The target was the HTH-type transcriptional regulator GltC from Eubacteriales.

Target sequence: MDIKQLKYFLQVCKHKSFSKAAKEIYITQQGLSKAISNLEEELQYPLFYNTTNGIRITPYGEYLQKQSEHIVQEFDLILEGLNKMANINEGTLTVCFSFGVLNALSPDIISRFQESYPNIELIIKTYPDSICEEVVMNEYVDLAVSIGPVNERNFNSTVIKTQYPCVLINEENPLSKKASIDFIDLRNEKLITLNEKFHFHHNFFNKCKESGFEPNISLTTSEIITVHKSSYLNEGIGVSVDFFVNDINYSNVRSIPFKDRSFLWEICLITKKDRFVSHLVKLFTNYMMAHQ

Starting minibinder: DDDFREVVREFPNGTLTVRLDDDDLTIRVNDRRITIEDLDDDGSFNFYFPRYDVLVFVTVRNGVIQVEQYPDGIDIFNPRR

This is the structural model for those sequences.
């Protein structure tokens, strides 16, 4: 029994088809079927049944599948560890950014990384905060850059940037004259902010509830830029972050901080806890810390 | 044959190509590119390419690519002055 046989077995489990699995791994169906038959003969247990509706996994196959997922994962970590020891600045790094976070960073942050490390293929994905945490946990990405806080039992977290929420108020609204905003000031206003897939939405909502009201969020969006644009159009009061105001300056919109300075917006770099941290992940982390 | 969407823009320092192929968005300026994989329905991005001194705003909405570049773009951020 070897790791190649287990990887083939897991592909058949995934596709529930020898034909489809063989295509995925670029071998013939006959070759894959023989490899599985040899594995079954060695183990002395059937792993699949042939049925009129295709193949089905046996109870022995289900047990092997669960165990093989762990074995293959640990096997793949050996190569990652050796590459980390060698300090090789090449390979593939998959990073997910929470919505709005990539736009909140320097516009050249990706281009400069690619120029500094031309032998690293940087793969970028974008998701809401909760999905970024999920894909890090499931190891579909190497790391995430998203909004904290995160559960320290599950993740290592490095704060890259700490910023302060603010409101965006059209100058036609009398609240635009205030030096700072209390949450209760917003109770009768139409509000525009990020949707519920973002920690920021829930943090703001909870602050309003603690102040004795439910906010009237008339528009939610996955894009922070839309919050700023809607405020410019006087479609409501935008709930945003002071970082974005430095890059967005509408003459008829006032950015007013919250009086409560414990209301924070923190960009964090997140990795799965208790995993070997690759050289490329460390390299990217140091780059992100230095390139604010 | 190919089921993709693409926008091409010429500018003094080169060519901007923005391509959406399945769910993969590629932004290319000459020999430089950034790819965002598994882009769900919509997305909005801004990237500066210092080698070619171009700032690119890309919006994908319902599979439609809108590209804005300085100075022709919609100025969502500080209009620079």

All structures and outcomes here were predicted by a model and, though plausible, have not been checked by experiment.

## Round 1: positions 34 and 77

Changing binder isoleucine 34 to threonine and phenylalanine 77 to leucine ranked far lower than the start. Ile34, on strand 4, had rested against target Ile110, while Phe77 only grazed target Asp247. The variant had no reliable placement. Lost hydrophobic contact at 34 was a plausible cause, though neither substitution was tested alone.

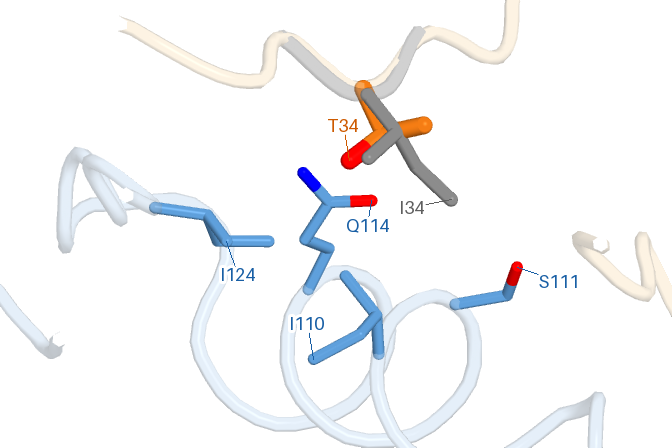
Isoleucine 34 (gray) to threonine (orange), overlaid on the earlier pose, with target Ile110, Ser111, Gln114 and Ile124 in blue. Here and below, any dashes link polar atoms that lie close in one sampled model; only those that persist from model to model count as bonds in the text.

## Round 2: positions 47 and 76

Phenylalanine 47 to tyrosine, with isoleucine 76 to valine, also ranked far lower. Phe47, on binder strand 5, had lain against target Leu102 and Ile110; binder Ile76 had no lasting contact. A hydroxyl may be costly to bury in that nonpolar patch, but no trustworthy complex emerged to show it.

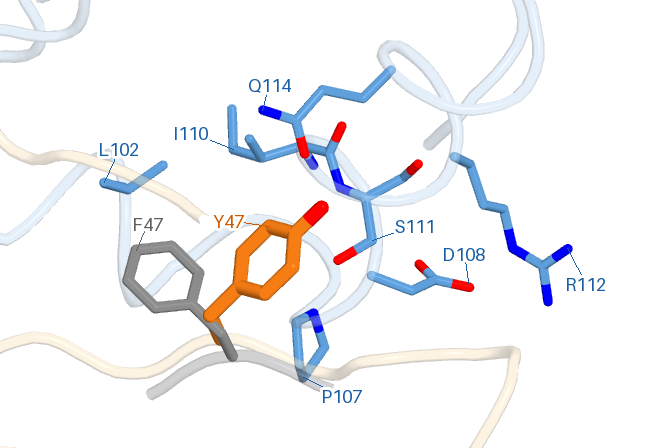
Phenylalanine 47 to tyrosine, overlaid on the earlier pose near target Leu102 and Ile110.

## Round 3: positions 35 and 40

Threonine 35 to arginine and aspartate 40 to threonine ranked higher, giving a new running best. Thr35 had merely brushed target Ile124, whereas Arg35 formed a backbone hydrogen bond with it and a salt bridge with target Glu24. Binder Asp38 also gained contact with target Tyr127. Position 40 made no steady contact either way, so arginine was the likelier contributor.

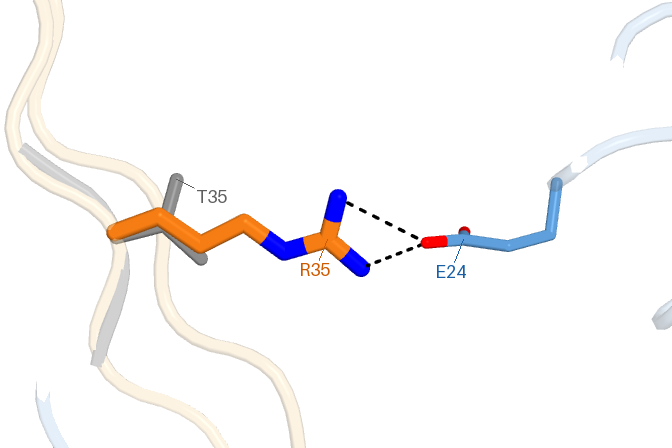
Threonine 35 to arginine near target Glu24, with the old binder overlaid on the new pose.

## Round 4: positions 2 and 34

With aspartate 2 changed to serine and isoleucine 34 to aspartate, the design ranked far below the running best. Asp2 had paired with target Lys23, and Ile34 had covered target Ile110. Removing a salt bridge or placing a charge against hydrocarbon could each explain why no dependable pose remained.

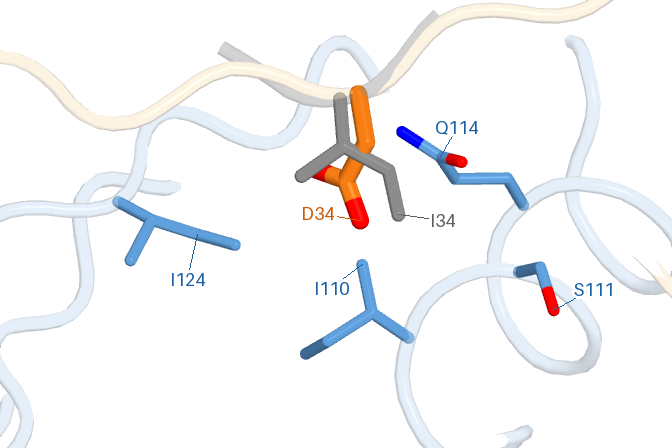
Isoleucine 34 to aspartate, overlaid on the earlier pose near target Ile110 and Ile124.

## Round 5: position 37

Glutamate 37 to aspartate ranked lower. Both residues touched target Ile123 and shared a backbone hydrogen bond with target Ile124, but aspartate lost the salt bridges to target Lys14 and Lys125, probably through its shorter reach. Binder Arg35 and Asp22 lost their salt bridges too.

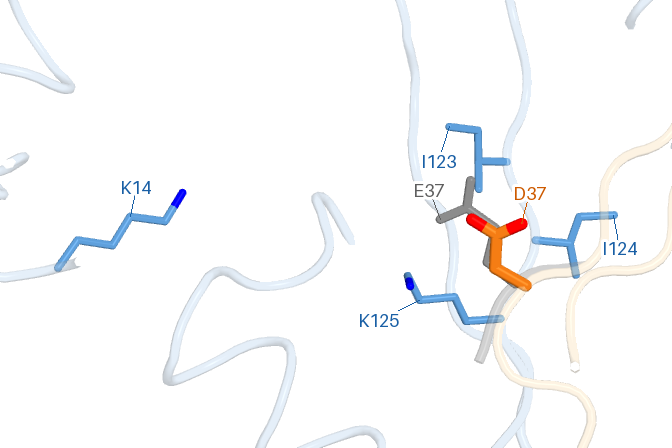
Glutamate 37 to aspartate, with target Lys14, Ile123, Ile124 and Lys125.

## Round 6: positions 50 and 81

Proline 50 to tyrosine, paired with arginine 81 to histidine, ranked far lower. Pro50 had sat against target Arg112, while the binder's terminal Arg81 held no steady contact. The new pose was uncertain, but proline's compact, rigid ring may have shaped the loop after strand 5.

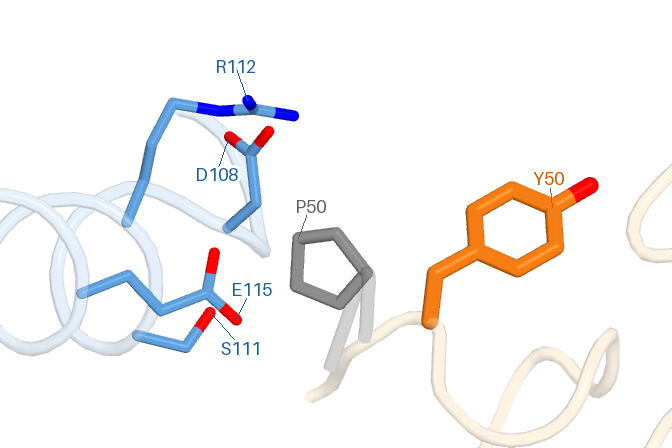
Proline 50 to tyrosine, overlaid on the earlier pose near target Asp108 and Arg112.

## Round 7: positions 36 and 55

Substituting isoleucine 36 to threonine and leucine 55 to valine sent the ranking far lower. Ile36 had packed against target Ile124, and Leu55 had skimmed target Pro107. A polar group at 36 may have spoiled a hydrophobic contact, although the variant could not be placed reliably.

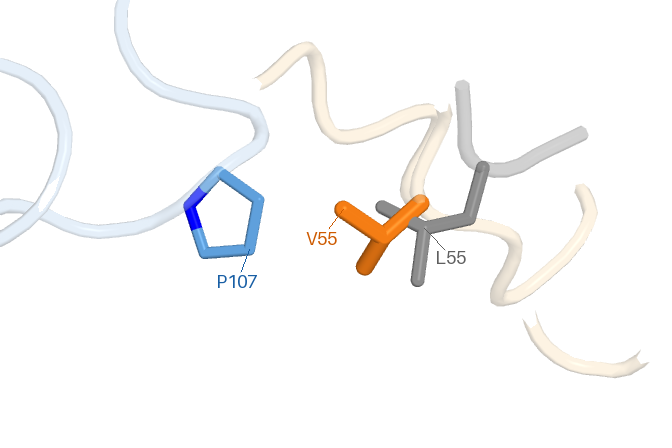
Leucine 55 to valine, overlaid on the earlier pose near target Pro107.

## Round 8: positions 34 and 51

Isoleucine 34 to methionine and arginine 51 to glutamate ranked far lower, with no convincing pose. Methionine is nonpolar but may not fit target Ile110 as branched isoleucine did. Alternatively, Glu51 may have repelled target Glu115, which the arginine had lightly touched.

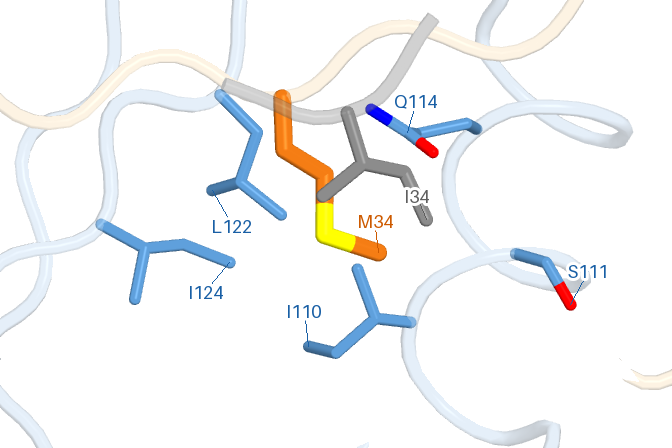
Isoleucine 34 to methionine, with target Ile110, Leu122 and Ile124.

## Round 9: positions 35 and 36

A variant carrying arginine 35 to valine and isoleucine 36 to valine ranked lower. Val35 kept the backbone bond to target Ile124, and Val36 still packed against that residue. The salt bridges from position 35 to target Glu24 and from binder Asp22 to target Lys20 disappeared, suggesting a cost in charge pairing.

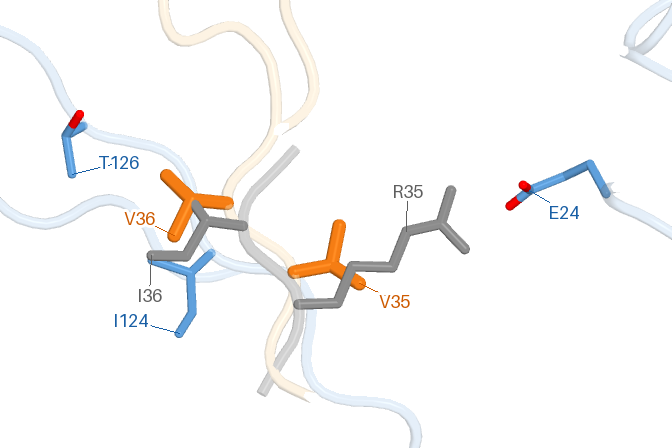
Arginine 35 and isoleucine 36 to valine, with target Glu24, Ile124 and Thr126.

## Round 10: positions 38 and 49

Aspartate 38 to glutamate, with phenylalanine 49 to glutamine, ranked far lower. Asp38 had formed a salt bridge with target Lys125 and a hydrogen bond with target Tyr127; Phe49 scarcely reached target Ser111. The longer acid may have fitted poorly, or losing the ring may have unsettled the binder, but no reliable structure distinguished these explanations.

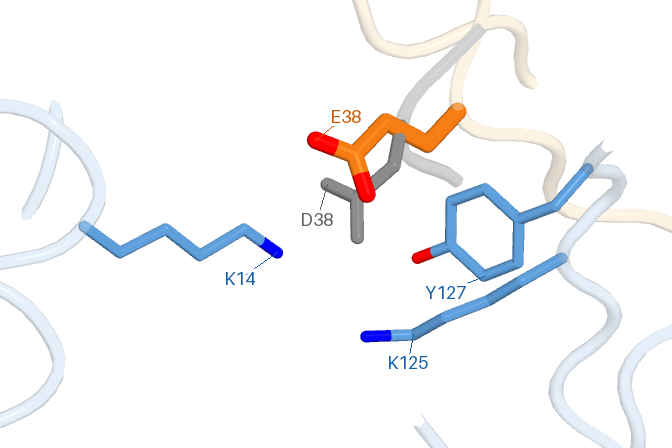
Aspartate 38 to glutamate, overlaid on the earlier pose near target Lys14, Lys125 and Tyr127.

## Round 11: position 32

Arginine 32 to isoleucine ranked higher and joined the running best. Arg32 had only a glancing contact with target Glu115, whereas Ile32 settled against both it and target Ser111. Binder Phe49 and Arg51 also gained packing against target Ser111 and Glu115, respectively. A compact side chain suited to a strand apparently let the surfaces fit more closely, despite some contacts lost elsewhere.

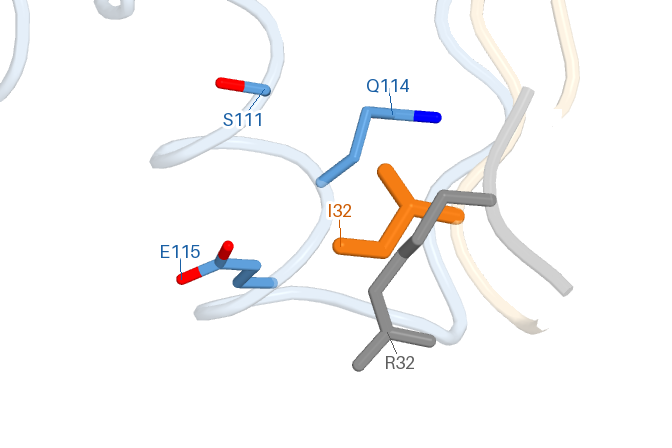
Arginine 32 to isoleucine, with target Ser111, Gln114 and Glu115.

## Round 12: position 48

Tyrosine 48 to glutamate left the ranking about level and was not kept. Glutamate preserved the packing against target Pro107 and Asp108 and the backbone hydrogen bonds with target Pro107 and Ser111, despite bringing like charge near that aspartate. The aromatic ring therefore seemed dispensable.

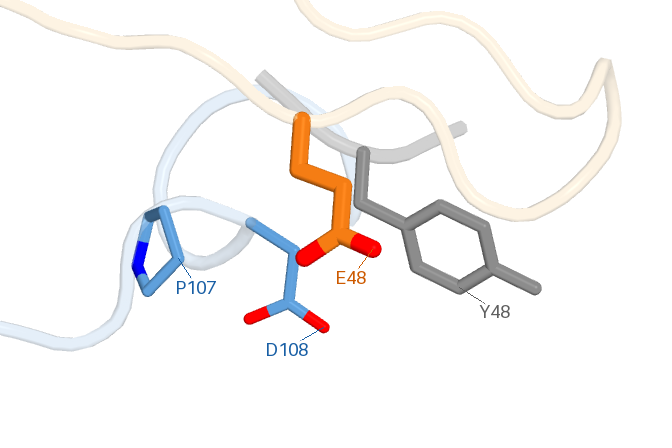
Tyrosine 48 to glutamate, with target Pro107 and Asp108.

## Round 13: positions 33 and 49

Together, arginine 33 to lysine and phenylalanine 49 to leucine ranked far lower. Lys33 retained the backbone hydrogen bond to target Gln114 and the salt bridge to target Glu121, but Leu49 nearly lost touch with target Ser111. The binder shifted, and its Pro50 and Arg51 lost their packing as other contacts formed. This implicated the missing ring without isolating it.

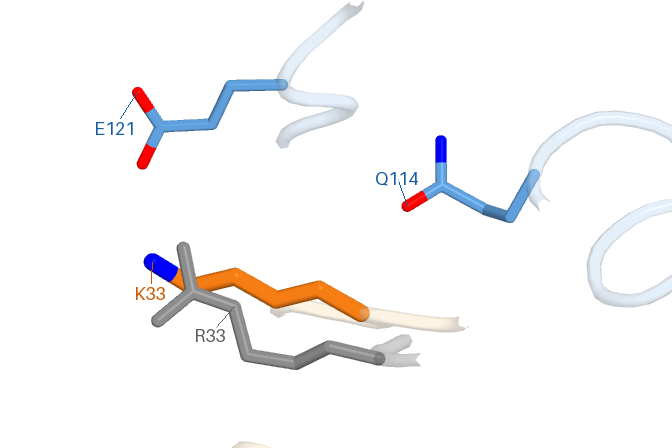
Arginine 33 to lysine, with target Gln114 and Glu121.

## Round 14: position 37

Glutamate 37 to leucine ranked about the same, leaving the running best unchanged. Leucine maintained the contact with target Ile123 and the backbone bond to target Ile124. By now Glu37 no longer made the salt bridges at stake in round 5, which may explain why its charge was expendable.

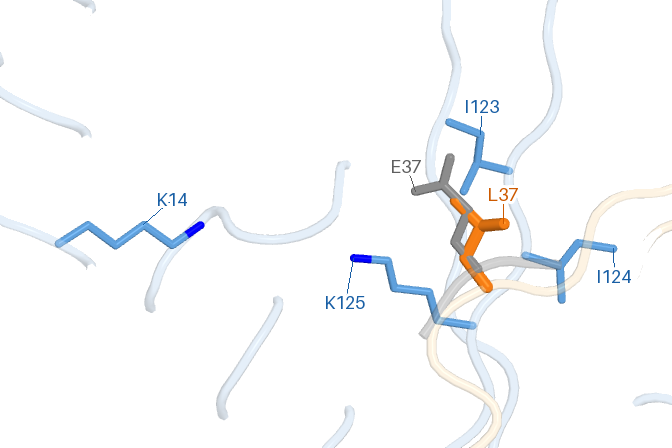
Glutamate 37 to leucine, with target Lys14, Ile123, Ile124 and Lys125.

## Round 15: position 41

Aspartate 41 to glutamate made little difference to the ranking and was set aside. Asp41, in a binder loop, had no steady partner. The longer glutamate reached target Phe99, but that contact alone brought no evident benefit.

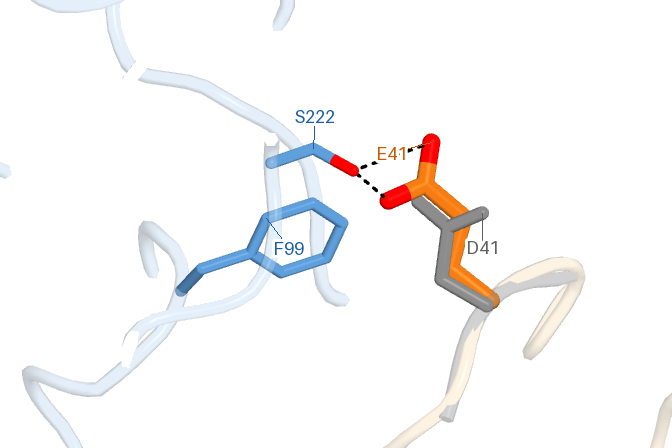
Aspartate 41 to glutamate near target Phe99 and Ser222, with the old binder overlaid on the new pose.

## Round 16: positions 41 and 71

Aspartate 41 to glutamate, now with proline 71 to asparagine, ranked higher, and both were kept. Glu41 again lay against target Phe99, while neither residue at 71 engaged the target steadily. Comparison with round 15 pointed to Asn71 or the combination, but the contacts did not explain the gain.

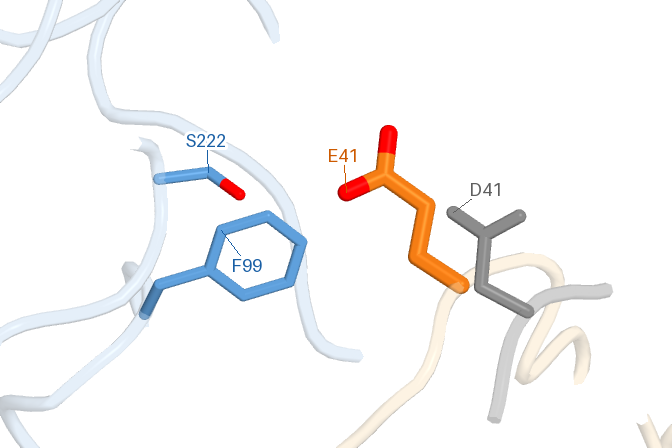
Aspartate 41 to glutamate, with target Phe99 and Ser222.

## The resulting design

The round 16 design was the best overall and ranked far higher than the start, with a confidently predicted interface. It carried Ile32, Arg35, Thr40, Glu41 and Asn71.

Final sequence: DDDFREVVREFPNGTLTVRLDDDDLTIRVNDIRIRIEDLTEDGSFNFYFPRYDVLVFVTVRNGVIQVEQYNDGIDIFNPRR

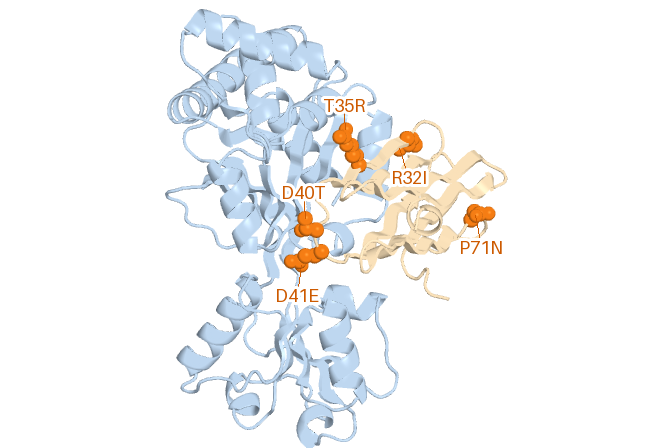
The final complex, with the target pale blue, the binder pale orange and the substituted side chains as orange spheres.

The predictions favored a hydrophobic center, with binder Ile34, Ile36 and Phe47 covering target Leu102, Ile110 and Ile124. Backbone hydrogen bonds joined binder positions 35 and 37 to target Ile124, and position 48 to target Pro107. Side chains were freer at two of these sites, with leucine tolerated at 37 and glutamate at 48.

Around that center, the preferred binder set Ile32 and Phe49 against target Ser111 and Pro50 against target Arg112. It offered Asp38 to target Lys125, and arginines at 33 and 35 to target acids, both finally pairing with target Glu121.

The predictions disfavored shortening Glu37 to aspartate. On the weaker evidence of paired substitutions, they also argued against replacing Ile34, Arg35, Phe49 or Pro50, and against bringing polar groups into the hydrophobic center.